Fitting a minibinder to a bacterial anti-anti-sigma factor

How can a small protein cover exposed leucines and phenylalanines while accommodating the charged and polar groups beside them? That is the problem posed by this site on a bacterial anti-anti-sigma factor. All structures and binding effects here are computed, not measured.

Target sequence: MSEQEQILFARVDNCCYFKLCGELRYTNASGMDDLIERLFSDATPCSQVVIDLNQATFIDSTYIGLLASLARYCQQQQLPKPTLFSTQSEINDLLFGLCLDQAFQIIQQPTHLAPGNVPADMTSIAAQSYSEQEQGRMILRAHQALLDLNDKNKAEFQPLVDLLRQQLN

Starting binder: MKKVFNIDEEKLAEYLKKALRKLKKALKKANPEEREEIYQRVLVYKNHYENFEGPDEEVDELLRELFEELSQ

Modelled complex:
Amino acid sequence: MSEQEQILFARVDNCCYFKLCGELRYTNASGMDDLIERLFSDATPCSQVVIDLNQATFIDSTYIGLLASLARYCQQQQLPKPTLFSTQSEINDLLFGLCLDQAFQIIQQPTHLAPGNVPADMTSIAAQSYSEQEQGRMILRAHQALLDLNDKNKAEFQPLVDLLRQQLN
Amino acid sequence: MKKVFNIDEEKLAEYLKKALRKLKKALKKANPEEREEIYQRVLVYKNHYENFEGPDEEVDELLRELFEELSQ
């Protein structure tokens, strides 16, 4: 059985909960991207954002960039930093390598605060049928969000973003 | 296999090699905290490589050498 991605979402008392499972790659990120876009346009904002990565088996920089976009959402809505639960050391090393700890409160240890870090009753988010151009724009937005986190990311990843932008022309 | 976005693979490989060679040079003089930061950055470049690049022999060798040295 391949480790198929699954994106779960719940809004409980306007707290927005995300649970990301499986192999999280740009090739399967359209549902998450669409969900984030809908949150930006929703008249009723989240009161806070919580993300559970404990069941992810892989994550790429595009997904991490989408998470950075959620942190930007929280900043624009004047919310607390989003909380991110992630107990797997290799995934956490990647998150720190992209400086995501500057935008999230990352909780690396199992916690007794919730049995599971998110509500039990969550909705599975369907993949969207993105065109090649839509996928490319998603990838570019995600990596631009990573550049915008700090000067170190900007210096090291600007050449990658330039290549991505070039392909969209 | 779903092929939805193509990047200029030659320019990507050039970017990766340049970044990895810089990290390899930095690793030779790194203290333990710097070694952890280098490891985390190598994982980022490996992630970019695996998602956007077809196989490149020099990138593979640089990654192998870096992970070998980081495991010491």
């Amino acid at each position: 059985m391949s480790e198929q991605e699954q994106i779960l979402f719940a809004r409980v008392d306007n707290c927005c909960y995300f649970k990301l499972c499986g192999e999280l790659r740009y090739t399967n990120a359209s549902g998450m991207d669409d969900l984030i876009e809908r949150l930006f346009s929703d008249a009723t904002p989240c009161s806070q954002v919580v993300i559970d990565l404990n069941q992810a088996t892989f994550i790429d920089s595009t997904y991490i960039g989408l998470l950075a976009s959620l942190a930007r959402y929280c900043q624009q809505q004047q919310l607390p930093k989003p909380t991110l639960f992630s107990t797997q050391s290799e995934i956490n090393d990647l998150l720190f390598g992209l400086c995501l700890d500057q935008a999230f409160q990352i909780i690396q240890q199992p916690t007794h605060l919730a049995p599971g870090n998110v509500p039990a009753d969550m909705t599975s988010i369907a993949a969207q049928s993105y065109s090649e151009q839509e996928q490319g724009r998603m990838i570019l937005r995600a990596h631009q969000a990573l550049l915008d986190l700090n000067d170190k990311n900007k210096a090291e990843f600007q050449p990658l973003v330039d290549l991505l932008r070039q392909q969209l022309n | 296999m779903k092929k939805v976005f193509n990047i200029d693979e030659e320019k990507l490989a050039e970017y990766l090699k340049k970044a990895l060679r810089k990290l390899k040079k930095a690793l030779k003089k790194a203290n333990p905290e710097e070694r952890e930061e280098i490891y985390q950055r190598v994982l980022v470049y490996k992630n970019h490589y695996e998602n956007f690049e077809g196989p490149d022999e020099e990138v593979d060798e640089l990654l192998r050498e870096l992970f070998e040295e980081l495991s010491q």

The binder meets the target through an N-terminal loop and two helices. Mutations are always in the binder, and each variant is built from and compared with the best design so far.

1. Problem: What follows from tyrosine in place of loop Lys3 and glutamate in place of Asn51 in helix 2? Solution: The variant outperforms the start in silico and becomes the best design so far. Like asparagine, Glu51 lies against target Tyr26 and Asp60, but it adds hydrogen bonds to the backbone and hydroxyls of target Ser61 and Thr62. These may outweigh repulsion from Asp60. Tyr3 only grazes target Glu132, though neither mutation is tested alone.

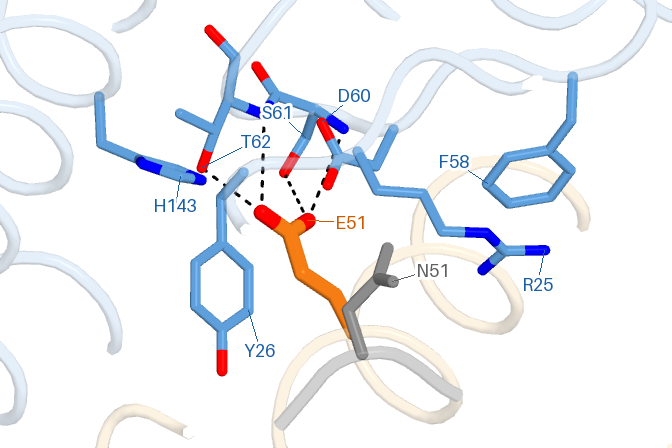
Glutamate in place of Asn51 near target Asp60, Ser61 and Thr62, with the old side chain gray, the new orange and target residues blue. Each close-up shows one of several predicted models, with close polar atoms joined by dashes; some don't hold up in repeat predictions, and the text doesn't count them.

2. Problem: How about lysine in place of Tyr15 in helix 1 and serine in place of Glu51? Solution: Binding is predicted to be much weaker. Tyr15 covers target Pro159 and Leu160, whereas lysine just brushes the proline. The short serine loses the bonds to target Ser61 and Thr62. Either loss could be responsible.

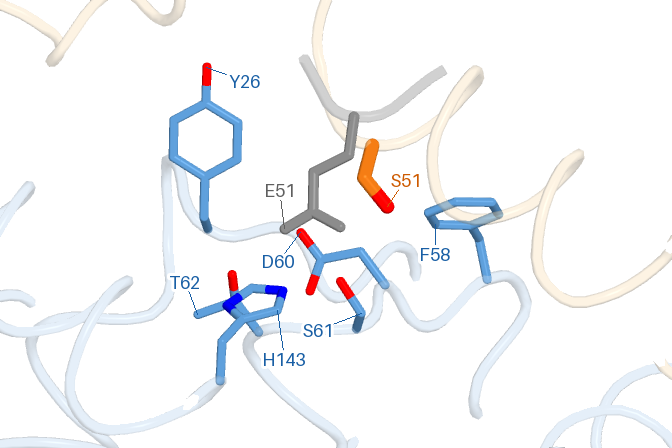
Serine in place of Glu51, with target Asp60, Ser61 and Thr62.

3. Problem: What do methionine in place of Val44 and isoleucine in place of Glu51, both in helix 2, do? Solution: They are predicted to diminish binding greatly. Methionine retains valine's contacts with target Leu98 and Phe157 but loses Leu94 and Gly97, suggesting a poorer fit. Isoleucine's side chain cannot hydrogen-bond to target Ser61 or Thr62.

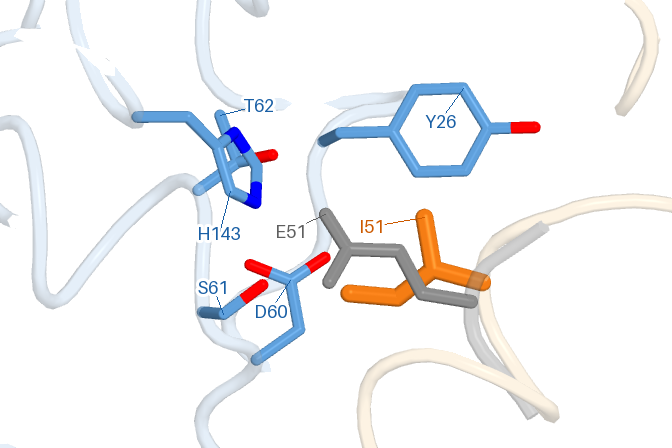
Isoleucine in place of Glu51, with target Tyr26, Ser61 and Thr62.

4. Problem: What about arginine in place of Gln40 in helix 2 and threonine in place of Glu51? Solution: Predicted binding is about unchanged, so neither is kept. Arg40 replaces a hydrogen bond to target Asp93 with a salt bridge and reaches Phe96. Thr51 gives up glutamate's hydrogen bonds, so a gain and a loss may cancel.

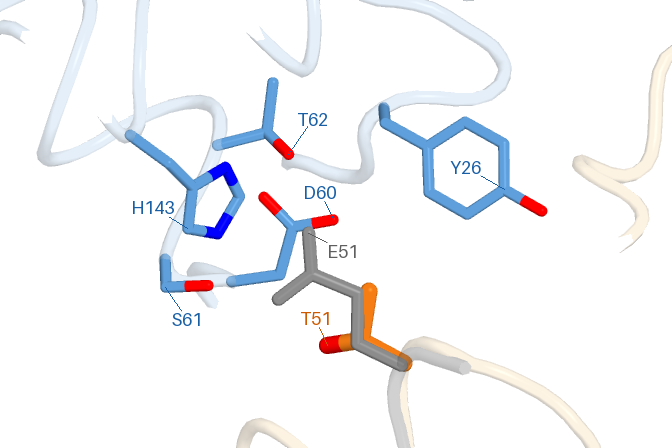
Threonine in place of Glu51, with target Asp60, Ser61 and Thr62.

5. Problem: How does the loop take arginine in place of Ile7 and proline in place of Asp8? Solution: The variant performs comparably in silico and is set aside. Ile7's hydrophobic contacts with target Leu163 and Leu164 vanish, while Pro8 rests on target Gln167, which aspartate hardly reaches. Proline may compensate, or Ile7 may contribute little.

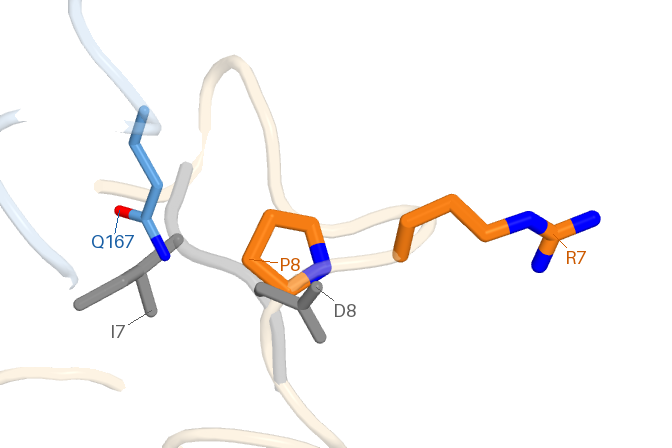
Arginine and proline in place of Ile7 and Asp8 near target Gln167, with the old binder laid onto the new pose.

6. Problem: What happens with lysine in place of both Glu37 and His48 in helix 2? Solution: The variant underperforms badly in silico. No reliable complex emerges, so its contacts are unknown. Glu37 has no lasting target partner, but His48 lies on target Phe157 and Leu160, a nonpolar surface that may suit a ring better than a charge.

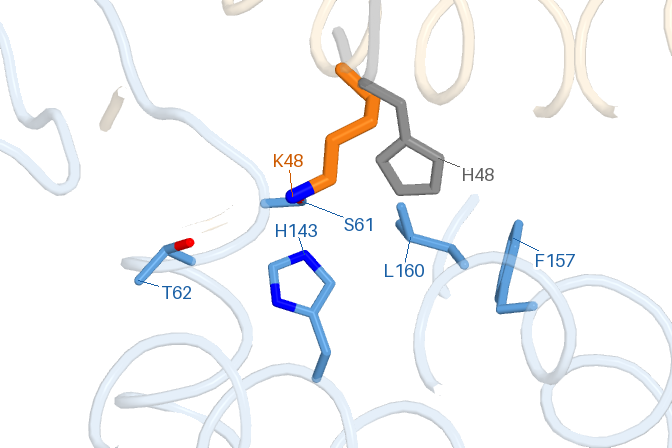
Lysine in place of His48 near target Phe157 and Leu160, laid onto the earlier design's pose.

7. Problem: And isoleucine in place of Arg41 with valine in place of Asn47, both in helix 2? Solution: The variant is predicted to bind far more weakly, and its placement is uncertain. These nonpolar side chains can reproduce neither Arg41's salt bridge to target Glu156 nor Asn47's hydrogen bonds to the backbone of target Ile59 and Ser61. Which matters more is unresolved.

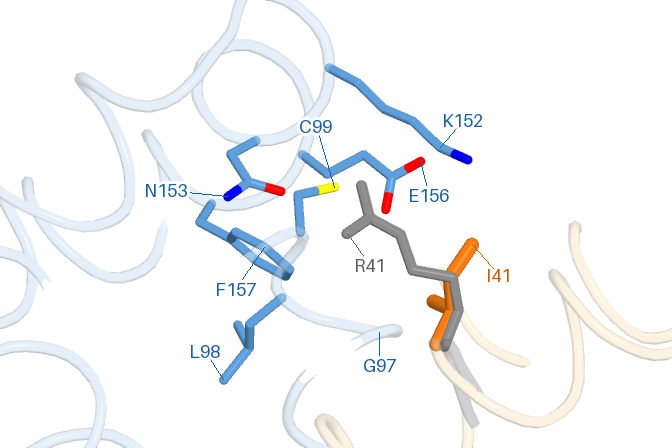
Isoleucine in place of Arg41 near target Lys152 and Glu156, laid onto the earlier design's pose.

8. Problem: What results from histidine in place of Arg41 and threonine in place of Phe52 in helix 2? Solution: The pair is predicted to diminish binding sharply, leaving no trustworthy pose. Besides its salt bridge, Arg41 hydrogen-bonds to target Gly97 and Asn153. Phe52 nestles among target Tyr26, Ile139, His143, Leu160 and Leu164, a space threonine is probably too small to fill.

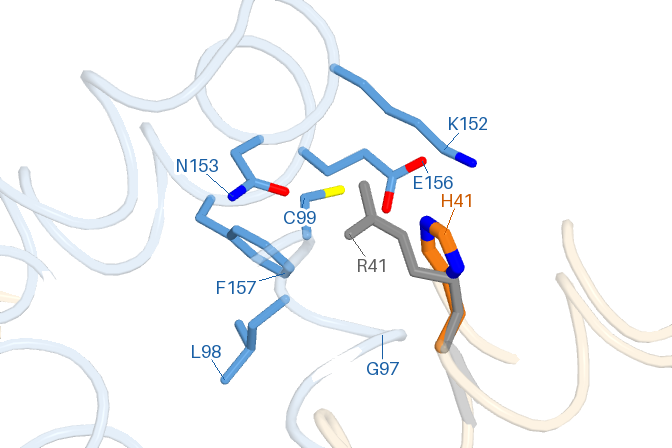
Histidine in place of Arg41 near target Gly97, Asn153 and Glu156, laid onto the earlier design's pose.

9. Problem: What of glutamate in place of loop Lys2 and phenylalanine in place of Tyr45 in helix 2? Solution: Predicted binding holds level, and neither is adopted. Phe45 still lies on target Phe157 without tyrosine's hydrogen bond to Glu156, suggesting that the hydroxyl is dispensable. Glu2 newly touches target Thr27.

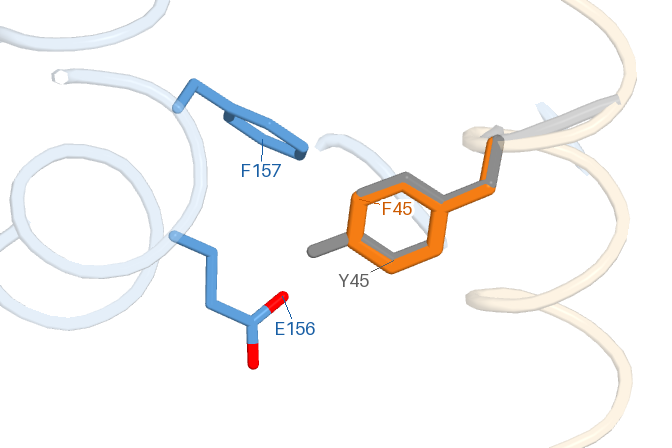
Phenylalanine in place of Tyr45, with target Glu156 and Phe157.

10. Problem: How does the binder fare with alanine in place of Lys2 and asparagine in place of Glu51? Solution: It underperforms by a wide margin in silico. Position 2 has no stable contact before or after, which points to position 51. Asparagine hydrogen-bonds to target Asp60, but this apparently cannot replace glutamate's bonds to Ser61 and Thr62.

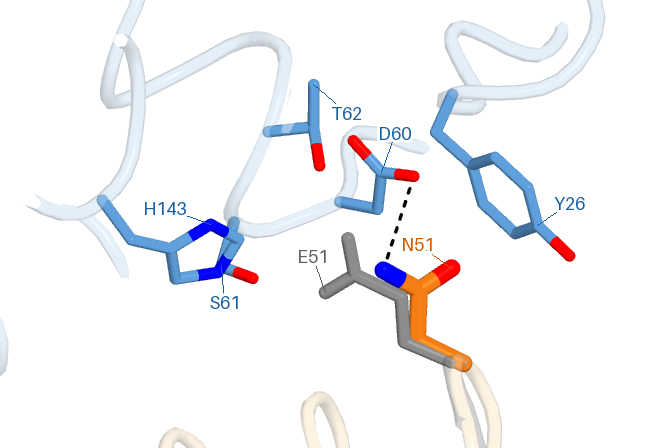
Asparagine in place of Glu51, with target Asp60, Ser61 and Thr62.

11. Problem: What comes of glutamate in place of Lys2 and isoleucine in place of Phe52? Solution: Much weaker binding is predicted. Neither new residue holds a target contact. Glu2 is tolerated in variant 9, so the likely cause is the loss of Phe52's ring from the pocket around target Ile139 and His143. Hydrophobicity alone seems insufficient there.

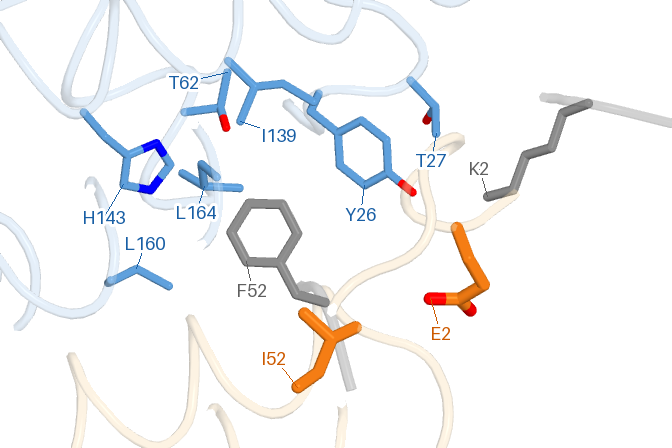
Isoleucine in place of Phe52 and glutamate in place of Lys2, with target Thr27, Ile139 and His143.

12. Problem: What about histidine in place of Arg41 and asparagine in place of His48? Solution: The variant falls far behind in silico, without a dependable binding pose. Histidine is shorter than arginine and mostly neutral, a poorer partner for target Glu156, while asparagine offers no ring to target Phe157. Their separate effects are unknown.

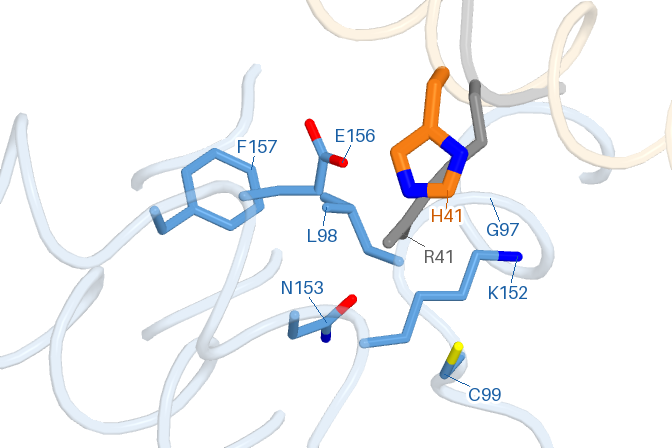
Histidine in place of Arg41, with target Lys152, Glu156 and Phe157.

13. Problem: How do glutamate in place of Lys11 in helix 1 and glutamine in place of Arg41 compare? Solution: Predicted binding is much the same, and neither is retained. Glu11 keeps lysine's contact with target Leu163. Gln41 loses arginine's polar bonds but also its repulsion from target Lys152. The salt bridge thus seems optional, and the setbacks in variants 7, 8 and 12 may reflect side-chain shape or the accompanying mutations.

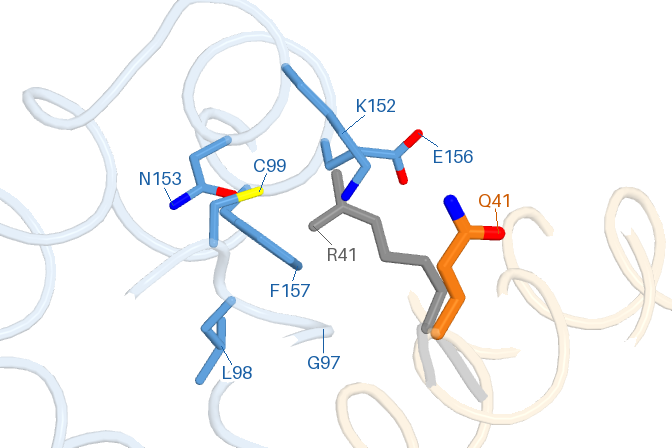
Glutamine in place of Arg41, with target Lys152, Asn153 and Glu156.

14. Problem: What is the effect of isoleucine in place of Leu12 in helix 1 and lysine in place of Glu50 in helix 2? Solution: The variant is predicted to bind more weakly. Position 12 still touches target Leu163, and position 50 loses only a glancing contact with target Phe58, which explains little. Binder Phe5 and Phe52 both leave target Tyr26, hinting at a shifted fit.

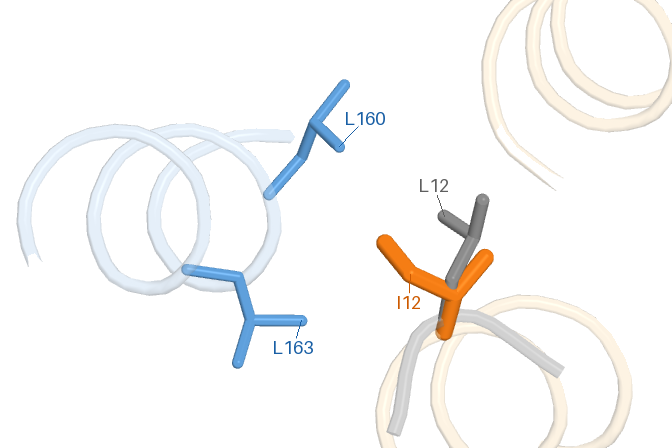
Isoleucine in place of Leu12, with target Leu160 and Leu163.

15. Problem: What happens to helix 2 with phenylalanine in place of Tyr39 and arginine in place of Glu51? Solution: The variant underperforms heavily in silico and cannot be placed with confidence. Tyr39, which leans on target Asp93, loses only its hydroxyl. Arginine seems the likelier cause: although opposite in charge to target Asp60, it is bulky and cannot accept hydrogen bonds from Ser61 and Thr62.

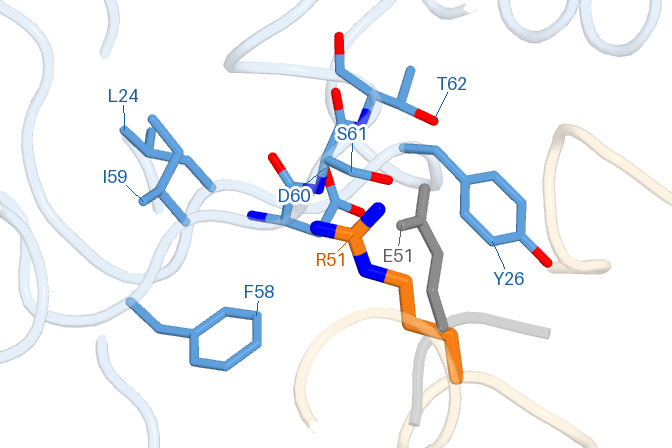
Arginine in place of Glu51 near target Asp60, Ser61 and Thr62, laid onto the earlier design's pose.

16. Problem: What do histidine in place of loop Asn6 and arginine in place of Gln40 do? Solution: Together they are predicted to boost binding, giving a new best design so far. His6 preserves a backbone hydrogen bond to target Gln167. Arg40 again bridges to target Asp93 and touches Phe96, this time with Glu51 present. That plausibly explains the gain, though His6 may contribute.

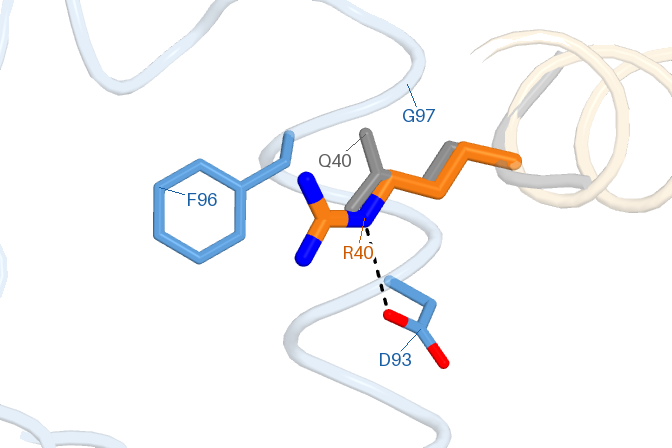
Arginine in place of Gln40, with target Asp93 and Phe96.

17. Problem: What about tryptophan in place of Tyr15 and valine in place of Tyr45? Solution: The pair is predicted to diminish binding. Trp15 keeps target Pro159 and Leu160, adding Phe157 and a hydrogen bond to the Glu156 backbone. Val45 loses tyrosine's contact with Phe157 and its bond to Glu156. Since Phe45 is tolerated, the missing ring may be the cost, although tryptophan's bulk could also matter.

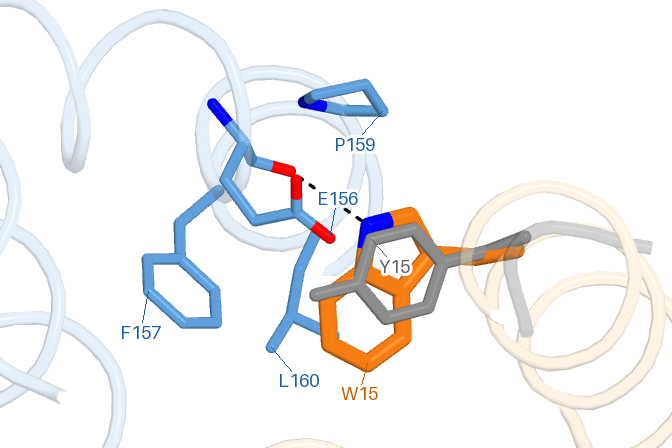
Tryptophan in place of Tyr15, with target Glu156, Phe157, Pro159 and Leu160.

Variant 16 is the best overall, carrying Tyr3, His6, Arg40 and Glu51. It far outperforms the start in silico, with a confidently modelled interface.

Final binder: MKYVFHIDEEKLAEYLKKALRKLKKALKKANPEEREEIYRRVLVYKNHYEEFEGPDEEVDELLRELFEELSQ

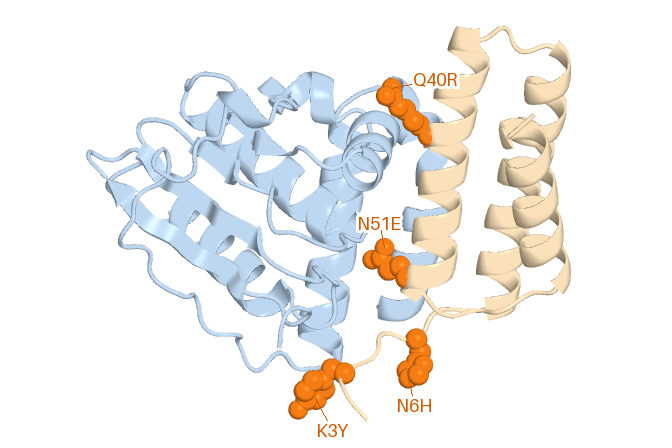
The final complex, with the target pale blue, the binder pale orange and side chains that differ from the start as orange spheres.

For this target, the predictions favor an interface carried mainly by helix 2. Binder position 51 suits glutamate, accepting hydrogen bonds from target Ser61 and Thr62, and position 52 an aromatic ring beside target Ile139 and His143. Arginine at 40 appears to suit target Asp93. With less certainty, since their mutations come in pairs, the predictions favor keeping compact Val44, polar Asn47 and rings at 15, 45 and 48 over the target's Phe157 to Leu160 patch. Position 41 accepts arginine or glutamine, and positions 2, 7, 8 and 11 appear permissive. The changes to avoid are shrinking Phe52, stripping those rings, and making position 51 nonpolar or positive.